Side-chain changes in a minibinder against CheW

The target is the chemotaxis protein CheW from Burkholderiaceae.

Target sequence: MLFVQFTLDQDRYVLDSSQIERVLPLAPLKVMPGVPAWVAGIFEYEGAPVPVIDLAALALGRRSHERLSTRLALVYYPHKSSTGVEPRRLGILLERATRTLSLDASAFGHAGVEATDARYLGPIARDAEGLVQWVRIEHVLPAPVQAQLFAESAA

Starting binder sequence: MTEEEREELREDLKEVFDAYMEEGSAKARILLVLNVAKYAKELAKKGKYEHAIYLLENFIKLVEEQ

Modelled complex:
Amino acid sequence: MLFVQFTLDQDRYVLDSSQIERVLPLAPLKVMPGVPAWVAGIFEYEGAPVPVIDLAALALGRRSHERLSTRLALVYYPHKSSTGVEPRRLGILLERATRTLSLDASAFGHAGVEATDARYLGPIARDAEGLVQWVRIEHVLPAPVQAQLFAESAA
Amino acid sequence: MTEEEREELREDLKEVFDAYMEEGSAKARILLVLNVAKYAKELAKKGKYEHAIYLLENFIKLVEEQ
Repeated sequence: MLFVQFTLDQDRYVLDSSQIERVLPLAPLKVMPGVPAWVAGIFEYEGAPVPVIDLAALALGRRSHERLSTRLALVYYPHKSSTGVEPRRLGILLERATRTLSLDASAFGHAGVEATDARYLGPIARDAEGLVQWVRIEHVLPAPVQAQLFAESAA
Repeated sequence: MTEEEREELREDLKEVFDAYMEEGSAKARILLVLNVAKYAKELAKKGKYEHAIYLLENFIKLVEEQ
């Protein structure tokens, strides 16, 4: 499998590249009031608003640094609605999102520690550079936040 | 600009430069130039003119060394 690597402080993490539509440079975001602080805002993509979350803010409680290597991963979020699971566009700010890794899913094992507030932190693999942890996109949004970001059209 | 800021900017630029050059396509090179130019523009809009100039000088040097 092909993964996109990023970091949180000194620790390496990956996203499944098959869930990524595109990796974009950091863009200005419109602030979205009434959401958790780790929701970075909204940007326009192909004529439609797309919500963006900041993974450093979610995981570490600090905003991502606005560096050249900080990028916006545009992903297919598997949103559960009353009619089933629909992929919805979600932006994720990722620091140092500049490399890819090729690893088999079987290289990942259970971390042995369960964190109730960090279910998006999945299994761990090891390569020549050390440990890398798989972030599970389907677990990054609590249900109330999903409802806020992907509210059904009331039309 | 502090020397720490210079080092951080050089390292950040080098990491991004190498990532695009590893891909190696003509499209990747165009996107690299665009992304560096946009980032320099945002630095300037924030009044960080010395940072923007330093970024561009180092980017030009990296390109010329290819």

All structures and outcomes here are computed, and none rests on a binding measurement.

1. The D12N, N35W variant looks like a far worse predicted binder than the starting design. In helix 1, binder D12 hydrogen-bonds to target S69 and the backbone of L68 and S69; in helix 2, binder N35 rests against target P25. The variant has no reliable pose, so the lost charge and added bulk cannot be judged separately.

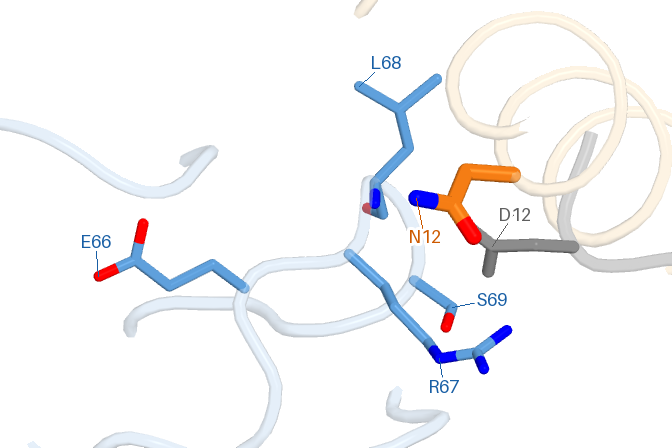
D12N is shown near target E66, R67, L68 and S69, with the old side chain gray, the new one orange and target residues blue. Here and below, any dashes link polar atoms that lie close in one sampled model; the text counts only contacts that most of the models share.

2. Changing helix 1 by L13K, V16L and A19K gives a large predicted regression from the running best. Originally, binder L13 grazes target L68, V16 packs against L68 and S69, and A19 meets target T98. The variant cannot be placed with confidence. Longer side chains, two of them charged, may fit this close-packed face poorly.

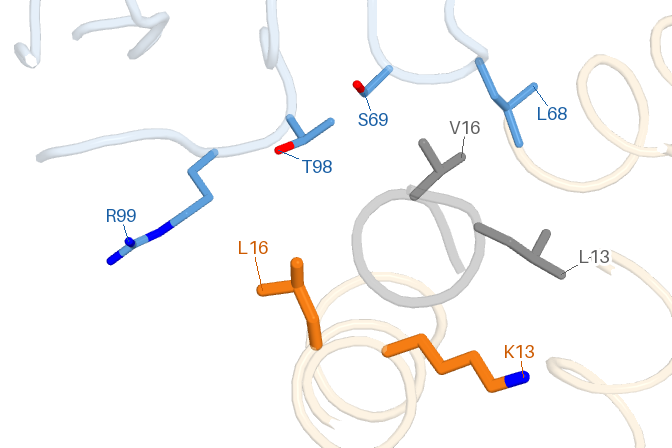
V16L and L13K are overlaid on the earlier pose near target L68, S69, T98 and R99.

3. In silico, N35Q, Y39F and K46Y together should sharply lower affinity. In helix 2, binder Q35 keeps target P25 and adds L68. F39 still packs against target R67 and L68 but lacks the hydroxyl that bonded to the E66 backbone. Y46 gives up the lysine's salt bridge to target E66, and these polar losses may outweigh the extra packing.

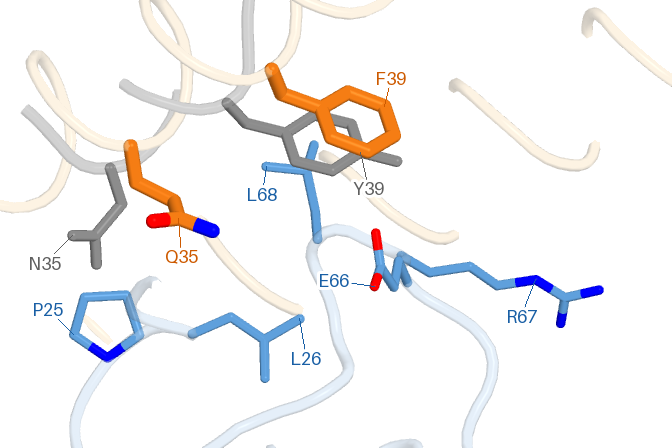
Y39F and N35Q are shown with target P25, L26, E66, R67 and L68.

4. The modelled interaction of the L13F, E15D variant loses much strength against the running best. Binder E15 forms a salt bridge with target R96 and a hydrogen bond with T98, while L13 only brushes L68. No dependable pose emerges. Aspartate may be too short to reach both partners, though the larger phenylalanine could also contribute.

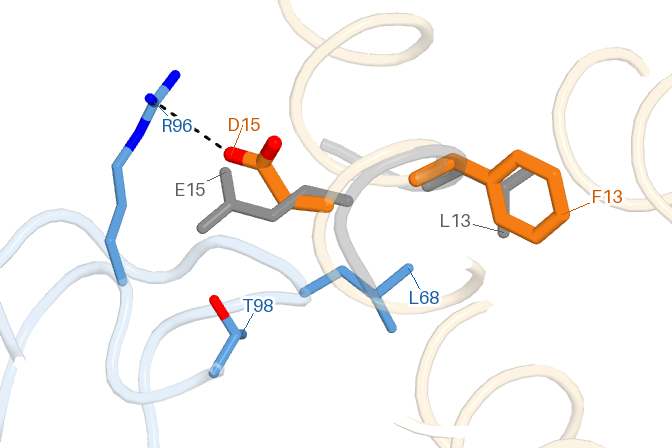
E15D and L13F are shown with target L68, R96 and T98.

5. The V16K, A19M variant is predicted to bind far worse than the running best, and its placement is uncertain. Binder V16 and A19 are compact groups lying against target L68, S69 and T98. Both replacements need more room, and lysine probably brings a charge too close to the nonpolar L68.

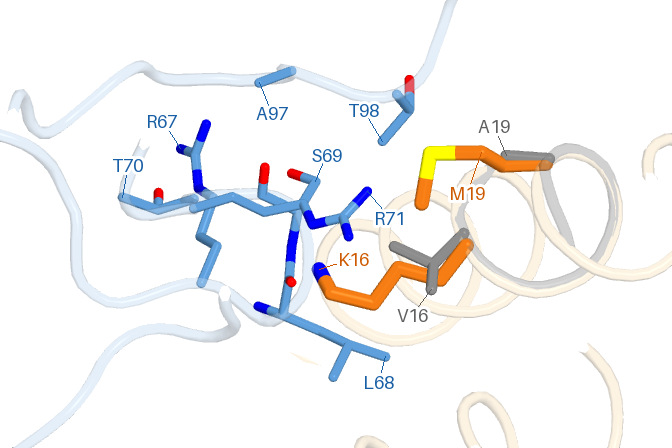
A19M and V16K are overlaid on the earlier pose near target R67–R71, A97 and T98.

6. For N35T with V36K, the prediction is a steep regression. These helix 2 neighbours originally touch target P25 and, lightly, L68. The model finds no convincing arrangement for the variant. A charge beside L68 is a plausible cost, but it is not tested apart from the threonine.

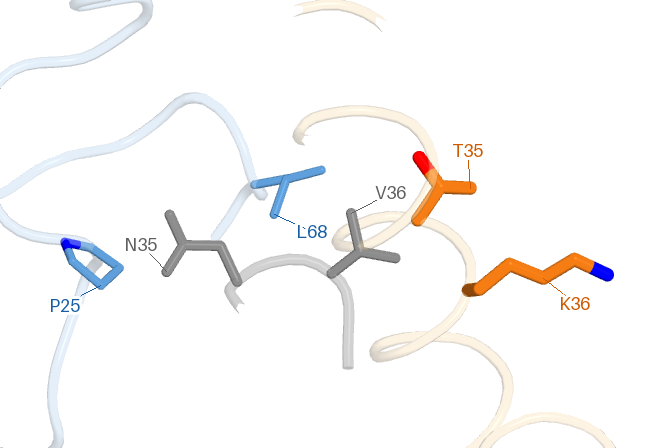
V36K and N35T are overlaid on the earlier pose near target P25 and L68.

7. By calculation, E8D, N35V and Y39I should greatly lower affinity. In helix 1, binder D8 turns a glancing contact with target R67 into a salt bridge, and V35 keeps target P25. I39 holds L68 but loses E66 and R67. Elsewhere, binder D12 and E23 gain salt bridges to target R67 and R71, while Y20 trades its R71 hydrogen bond for packing and K46 loses its E66 bridge. The new ion pairs apparently cannot offset the losses.

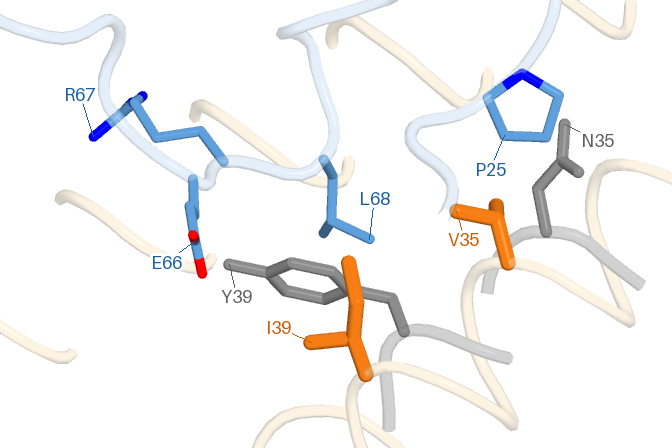
Y39I and N35V are shown with target P25, E66, R67 and L68.

8. The predicted interaction of the E8D, V16R variant is much weaker than that of the running best. Binder E8 makes only slight contact with target R67, whereas V16 sits against L68 and S69. No reliable pose remains. Arginine, like leucine and lysine before it, may overfill the valine's space.

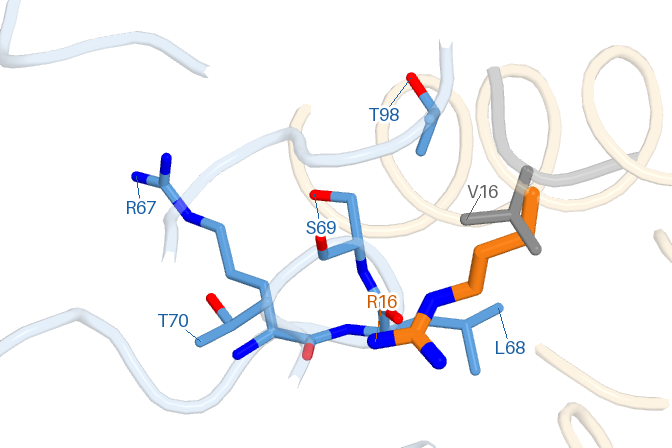
V16R is overlaid on the earlier pose near target R67–T70 and T98.

9. The E8D, D12N variant looks like a far worse binder in the model. Yet binder D8 gains a salt bridge to target R67, and N12 keeps the aspartate's packing and hydrogen bonds at L68 and S69. The contacts do not explain the drop, although losing a negative charge near R67 might matter.

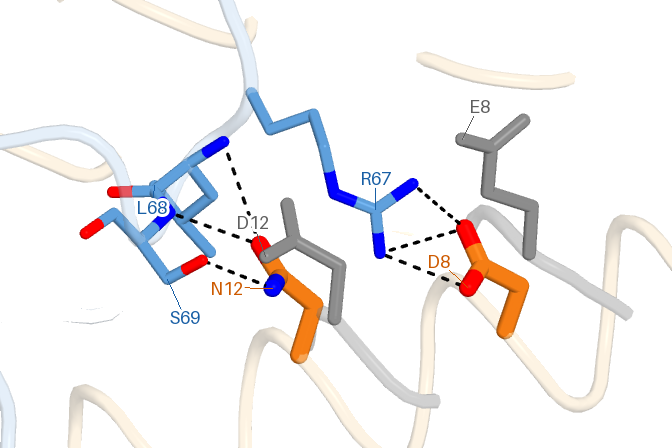
D12N and E8D are shown with target R67, L68 and S69.

10. Y39F with L55Y is a predicted improvement and becomes the running best. Binder F39 gives up the hydrogen bond to the target E66 backbone but packs against E66, R67 and L68. In helix 3, where leucine made no lasting contact, Y55 packs on target L68 and hydrogen-bonds to its backbone. Binder L9, V36 and E42 also gain packing on target R67, L68 and P28, respectively. Since Y39F also appears in the unfavourable variant 3, the benefit probably involves the new tyrosine, though neither change is tested alone.

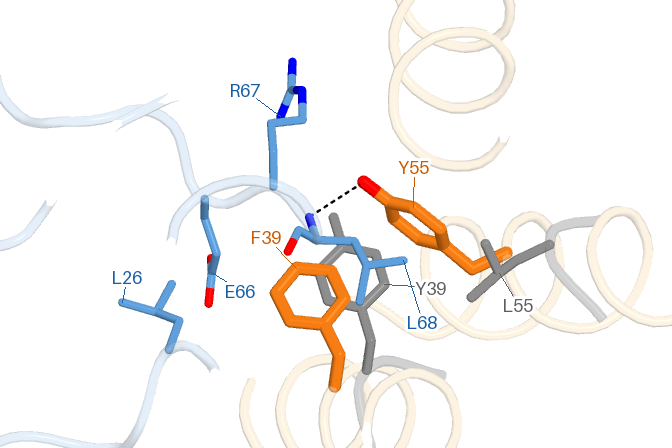
Y39F and L55Y are shown with target L26, E66, R67 and L68.

11. In silico, F39L, E42K and K48N should lower affinity substantially. Binder L39 no longer reaches target E66. K42 exchanges packing on target P28 for an E66 salt bridge, while N48, in a binder loop, loses one. Binder A19, Y20 and L43 also let go of target T98, R71 and E66, suggesting a wider loosening.

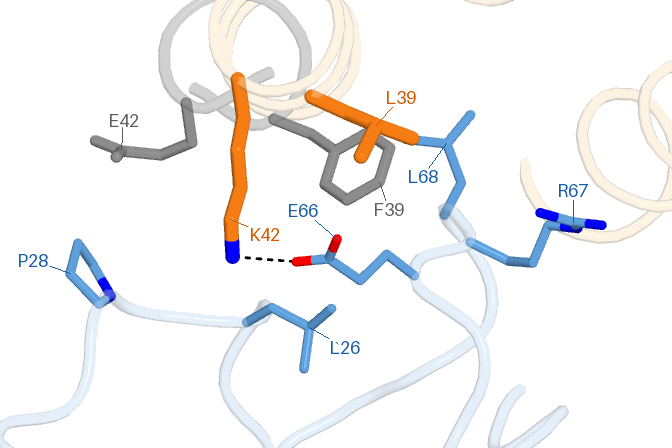
F39L and E42K are shown with target L26, P28, E66, R67 and L68.

12. The computed interaction of the N35Q, L43I, Y55D variant loses much of the running best's strength. Binder N35 touches target P25, L43 touches E66, and Y55 both covers L68 and bonds to its backbone. The variant's pose is uncertain. Replacing that ring with a short acid beside a leucine is one likely cost.

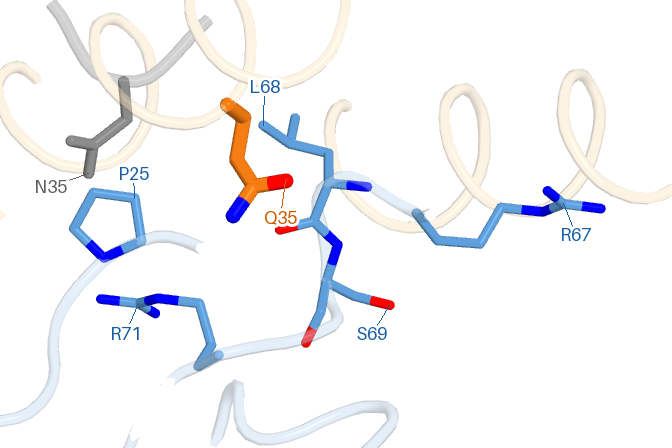
N35Q is overlaid on the earlier pose near target P25, R67–S69 and R71.

13. The L13A, K45N variant looks far worse than the running best in predicted binding. Position 45 has no stable target contact before or after, and binder A13 loses a faint one with target L68. Binder F59 gains packing on L68, but D12 and V36 lose theirs, and N35 leaves target P25. L13 may therefore support its neighbours more than the target directly.

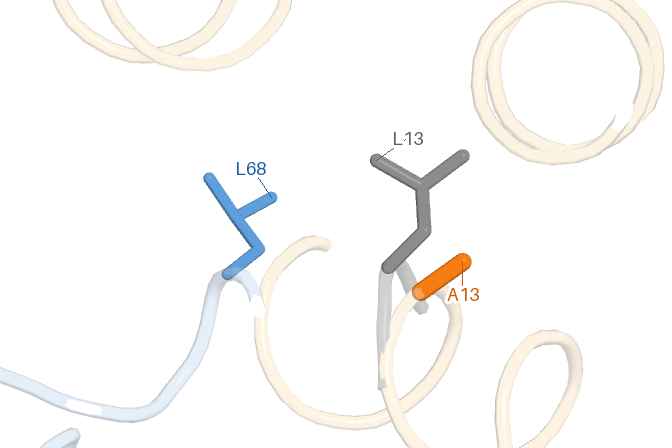
L13A is shown with target L68.

14. D12N, Y20R and F39Y together give a large predicted regression, with no trustworthy pose. The changes affect binder D12's hydrogen bonds to target L68 and S69, Y20's bond to R71, and F39's packing along E66–L68. An arginine facing target R71 could be repelled, and D12N again removes an acid near R67.

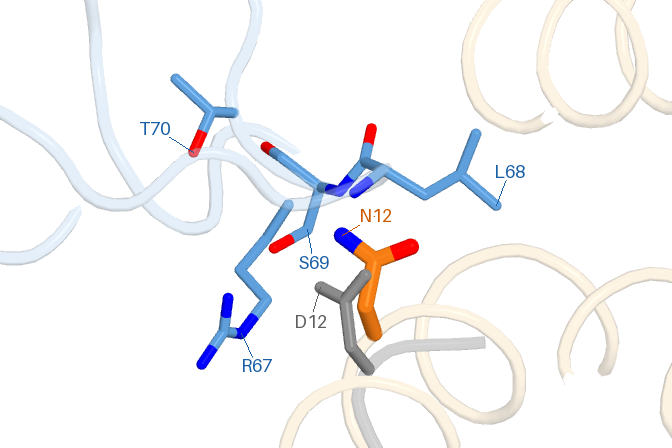
D12N is overlaid on the earlier pose near target R67–T70.

15. According to the model, E8Q with E15S should markedly lower affinity. In the running best, binder E8 pairs with target R67, while E15 pairs with R96 and hydrogen-bonds to T98. The variant cannot be docked confidently, plausibly because neutral side chains cannot form either salt bridge.

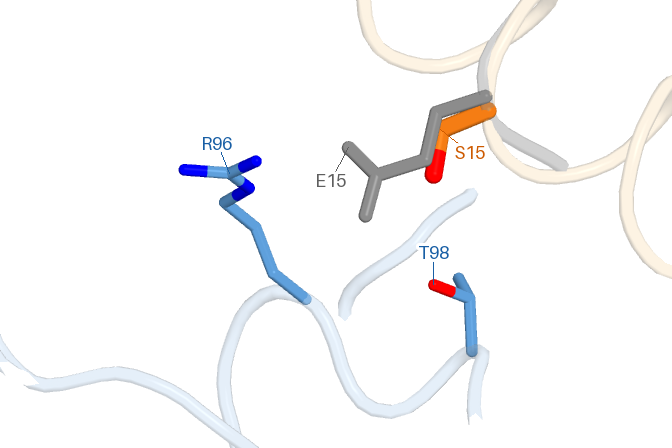
E15S is overlaid on the earlier pose near target R96 and T98.

16. The predicted interaction of the L13F, F39L variant weakens greatly against the running best. Binder F13 packs more fully on target L68, but L39 loses E66. As in variant 11, binder A19 and L43 part from target T98 and E66. This recurrence suggests that a ring at position 39 helps seat the binder.

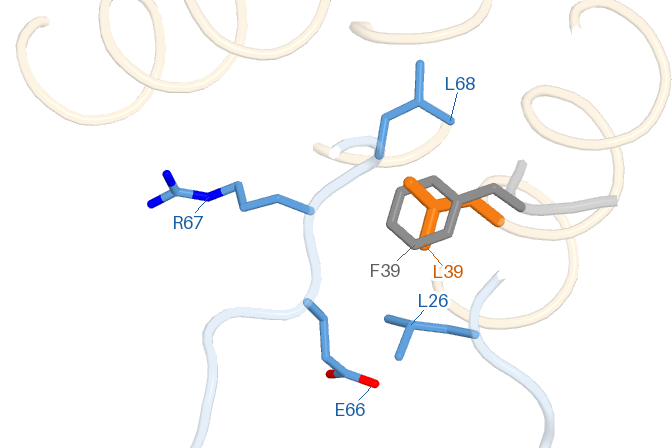
F39L is shown with target L26, E66, R67 and L68.

17. The A19L, L43Y variant is expected to bind far worse than the running best. Binder L19 keeps target T98, and Y43 swaps packing on E66 for a hydrogen bond to R67. Meanwhile, binder Y20 loses its bond to target R71, and V36 and K46 lose packing on L68 and E66. The larger side chains may be nudging the surfaces apart.

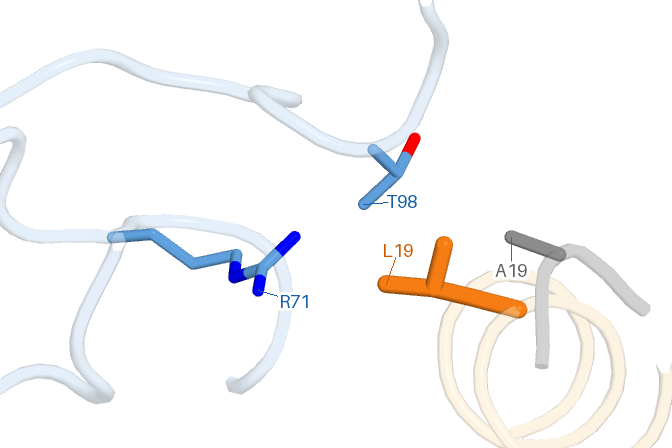
A19L is shown with target R71 and T98.

18. N35D, E42F and Y49T together give a predicted improvement and are carried forward. Binder D35 trades packing on target P25 for a salt bridge to R71. F42 spreads across target L26, A27, P28 and E66, where glutamate packed only on P28. Position 49, in helix 3, makes no steady contact either way. Binder K38 and F39 gain target P25 and L26, while L43 loses E66. Charge pairing and broader packing may both help, but their shares are unresolved.

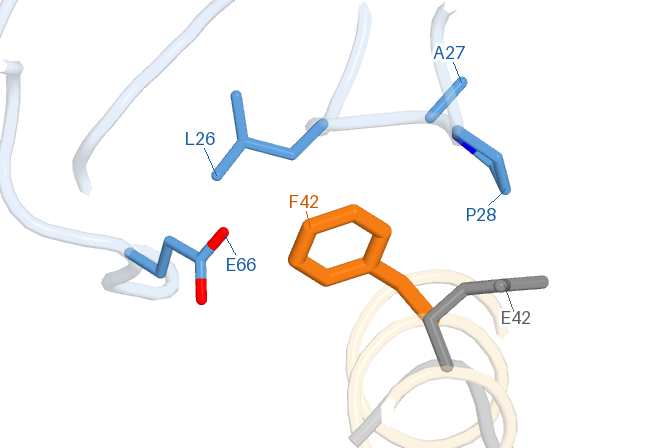
E42F is shown with target L26, A27, P28 and E66.

Variant 18 is the best overall, carrying N35D, Y39F, E42F, Y49T and L55Y. It has a confidently modelled interface and is predicted to bind far better than the start.

Final binder sequence: MTEEEREELREDLKEVFDAYMEEGSAKARILLVLDVAKFAKFLAKKGKTEHAIYYLENFIKLVEEQ

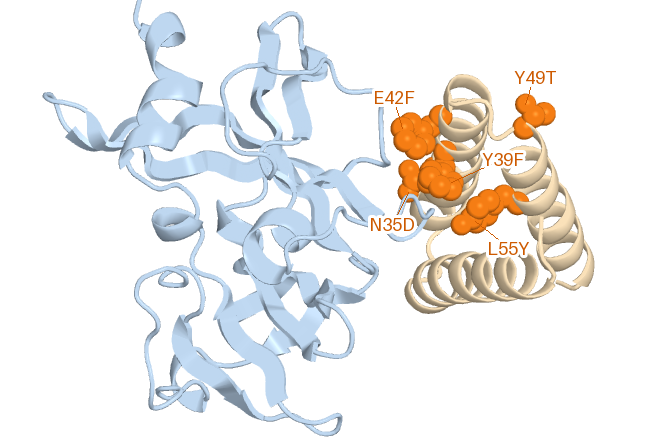
The final complex shows the target in pale blue, the binder in pale orange and the side chains that differ from the start as orange spheres.

Against this target, the predictions favor a binder that surrounds the E66–S69 loop. Target L68 is enclosed by binder V16, V36, F39 and Y55, while D12 hydrogen-bonds to the loop's backbone. Aromatic rings at binder positions 39 and 42 extend the packing to target L26–P28. Charges are complementary around this centre: binder E8, E15, E22 and D35 meet target R67, R96, R99 and R71, respectively, and binder K46 and K48 meet target E66.

The predictions also favor keeping binder L13 and compact side chains at 16 and 19. They argue against neutralizing the helix 1 acids, placing charges against target L68, or replacing the ring at 39 with an aliphatic group. Because every variant combines changes, these preferences are inferences about individual positions.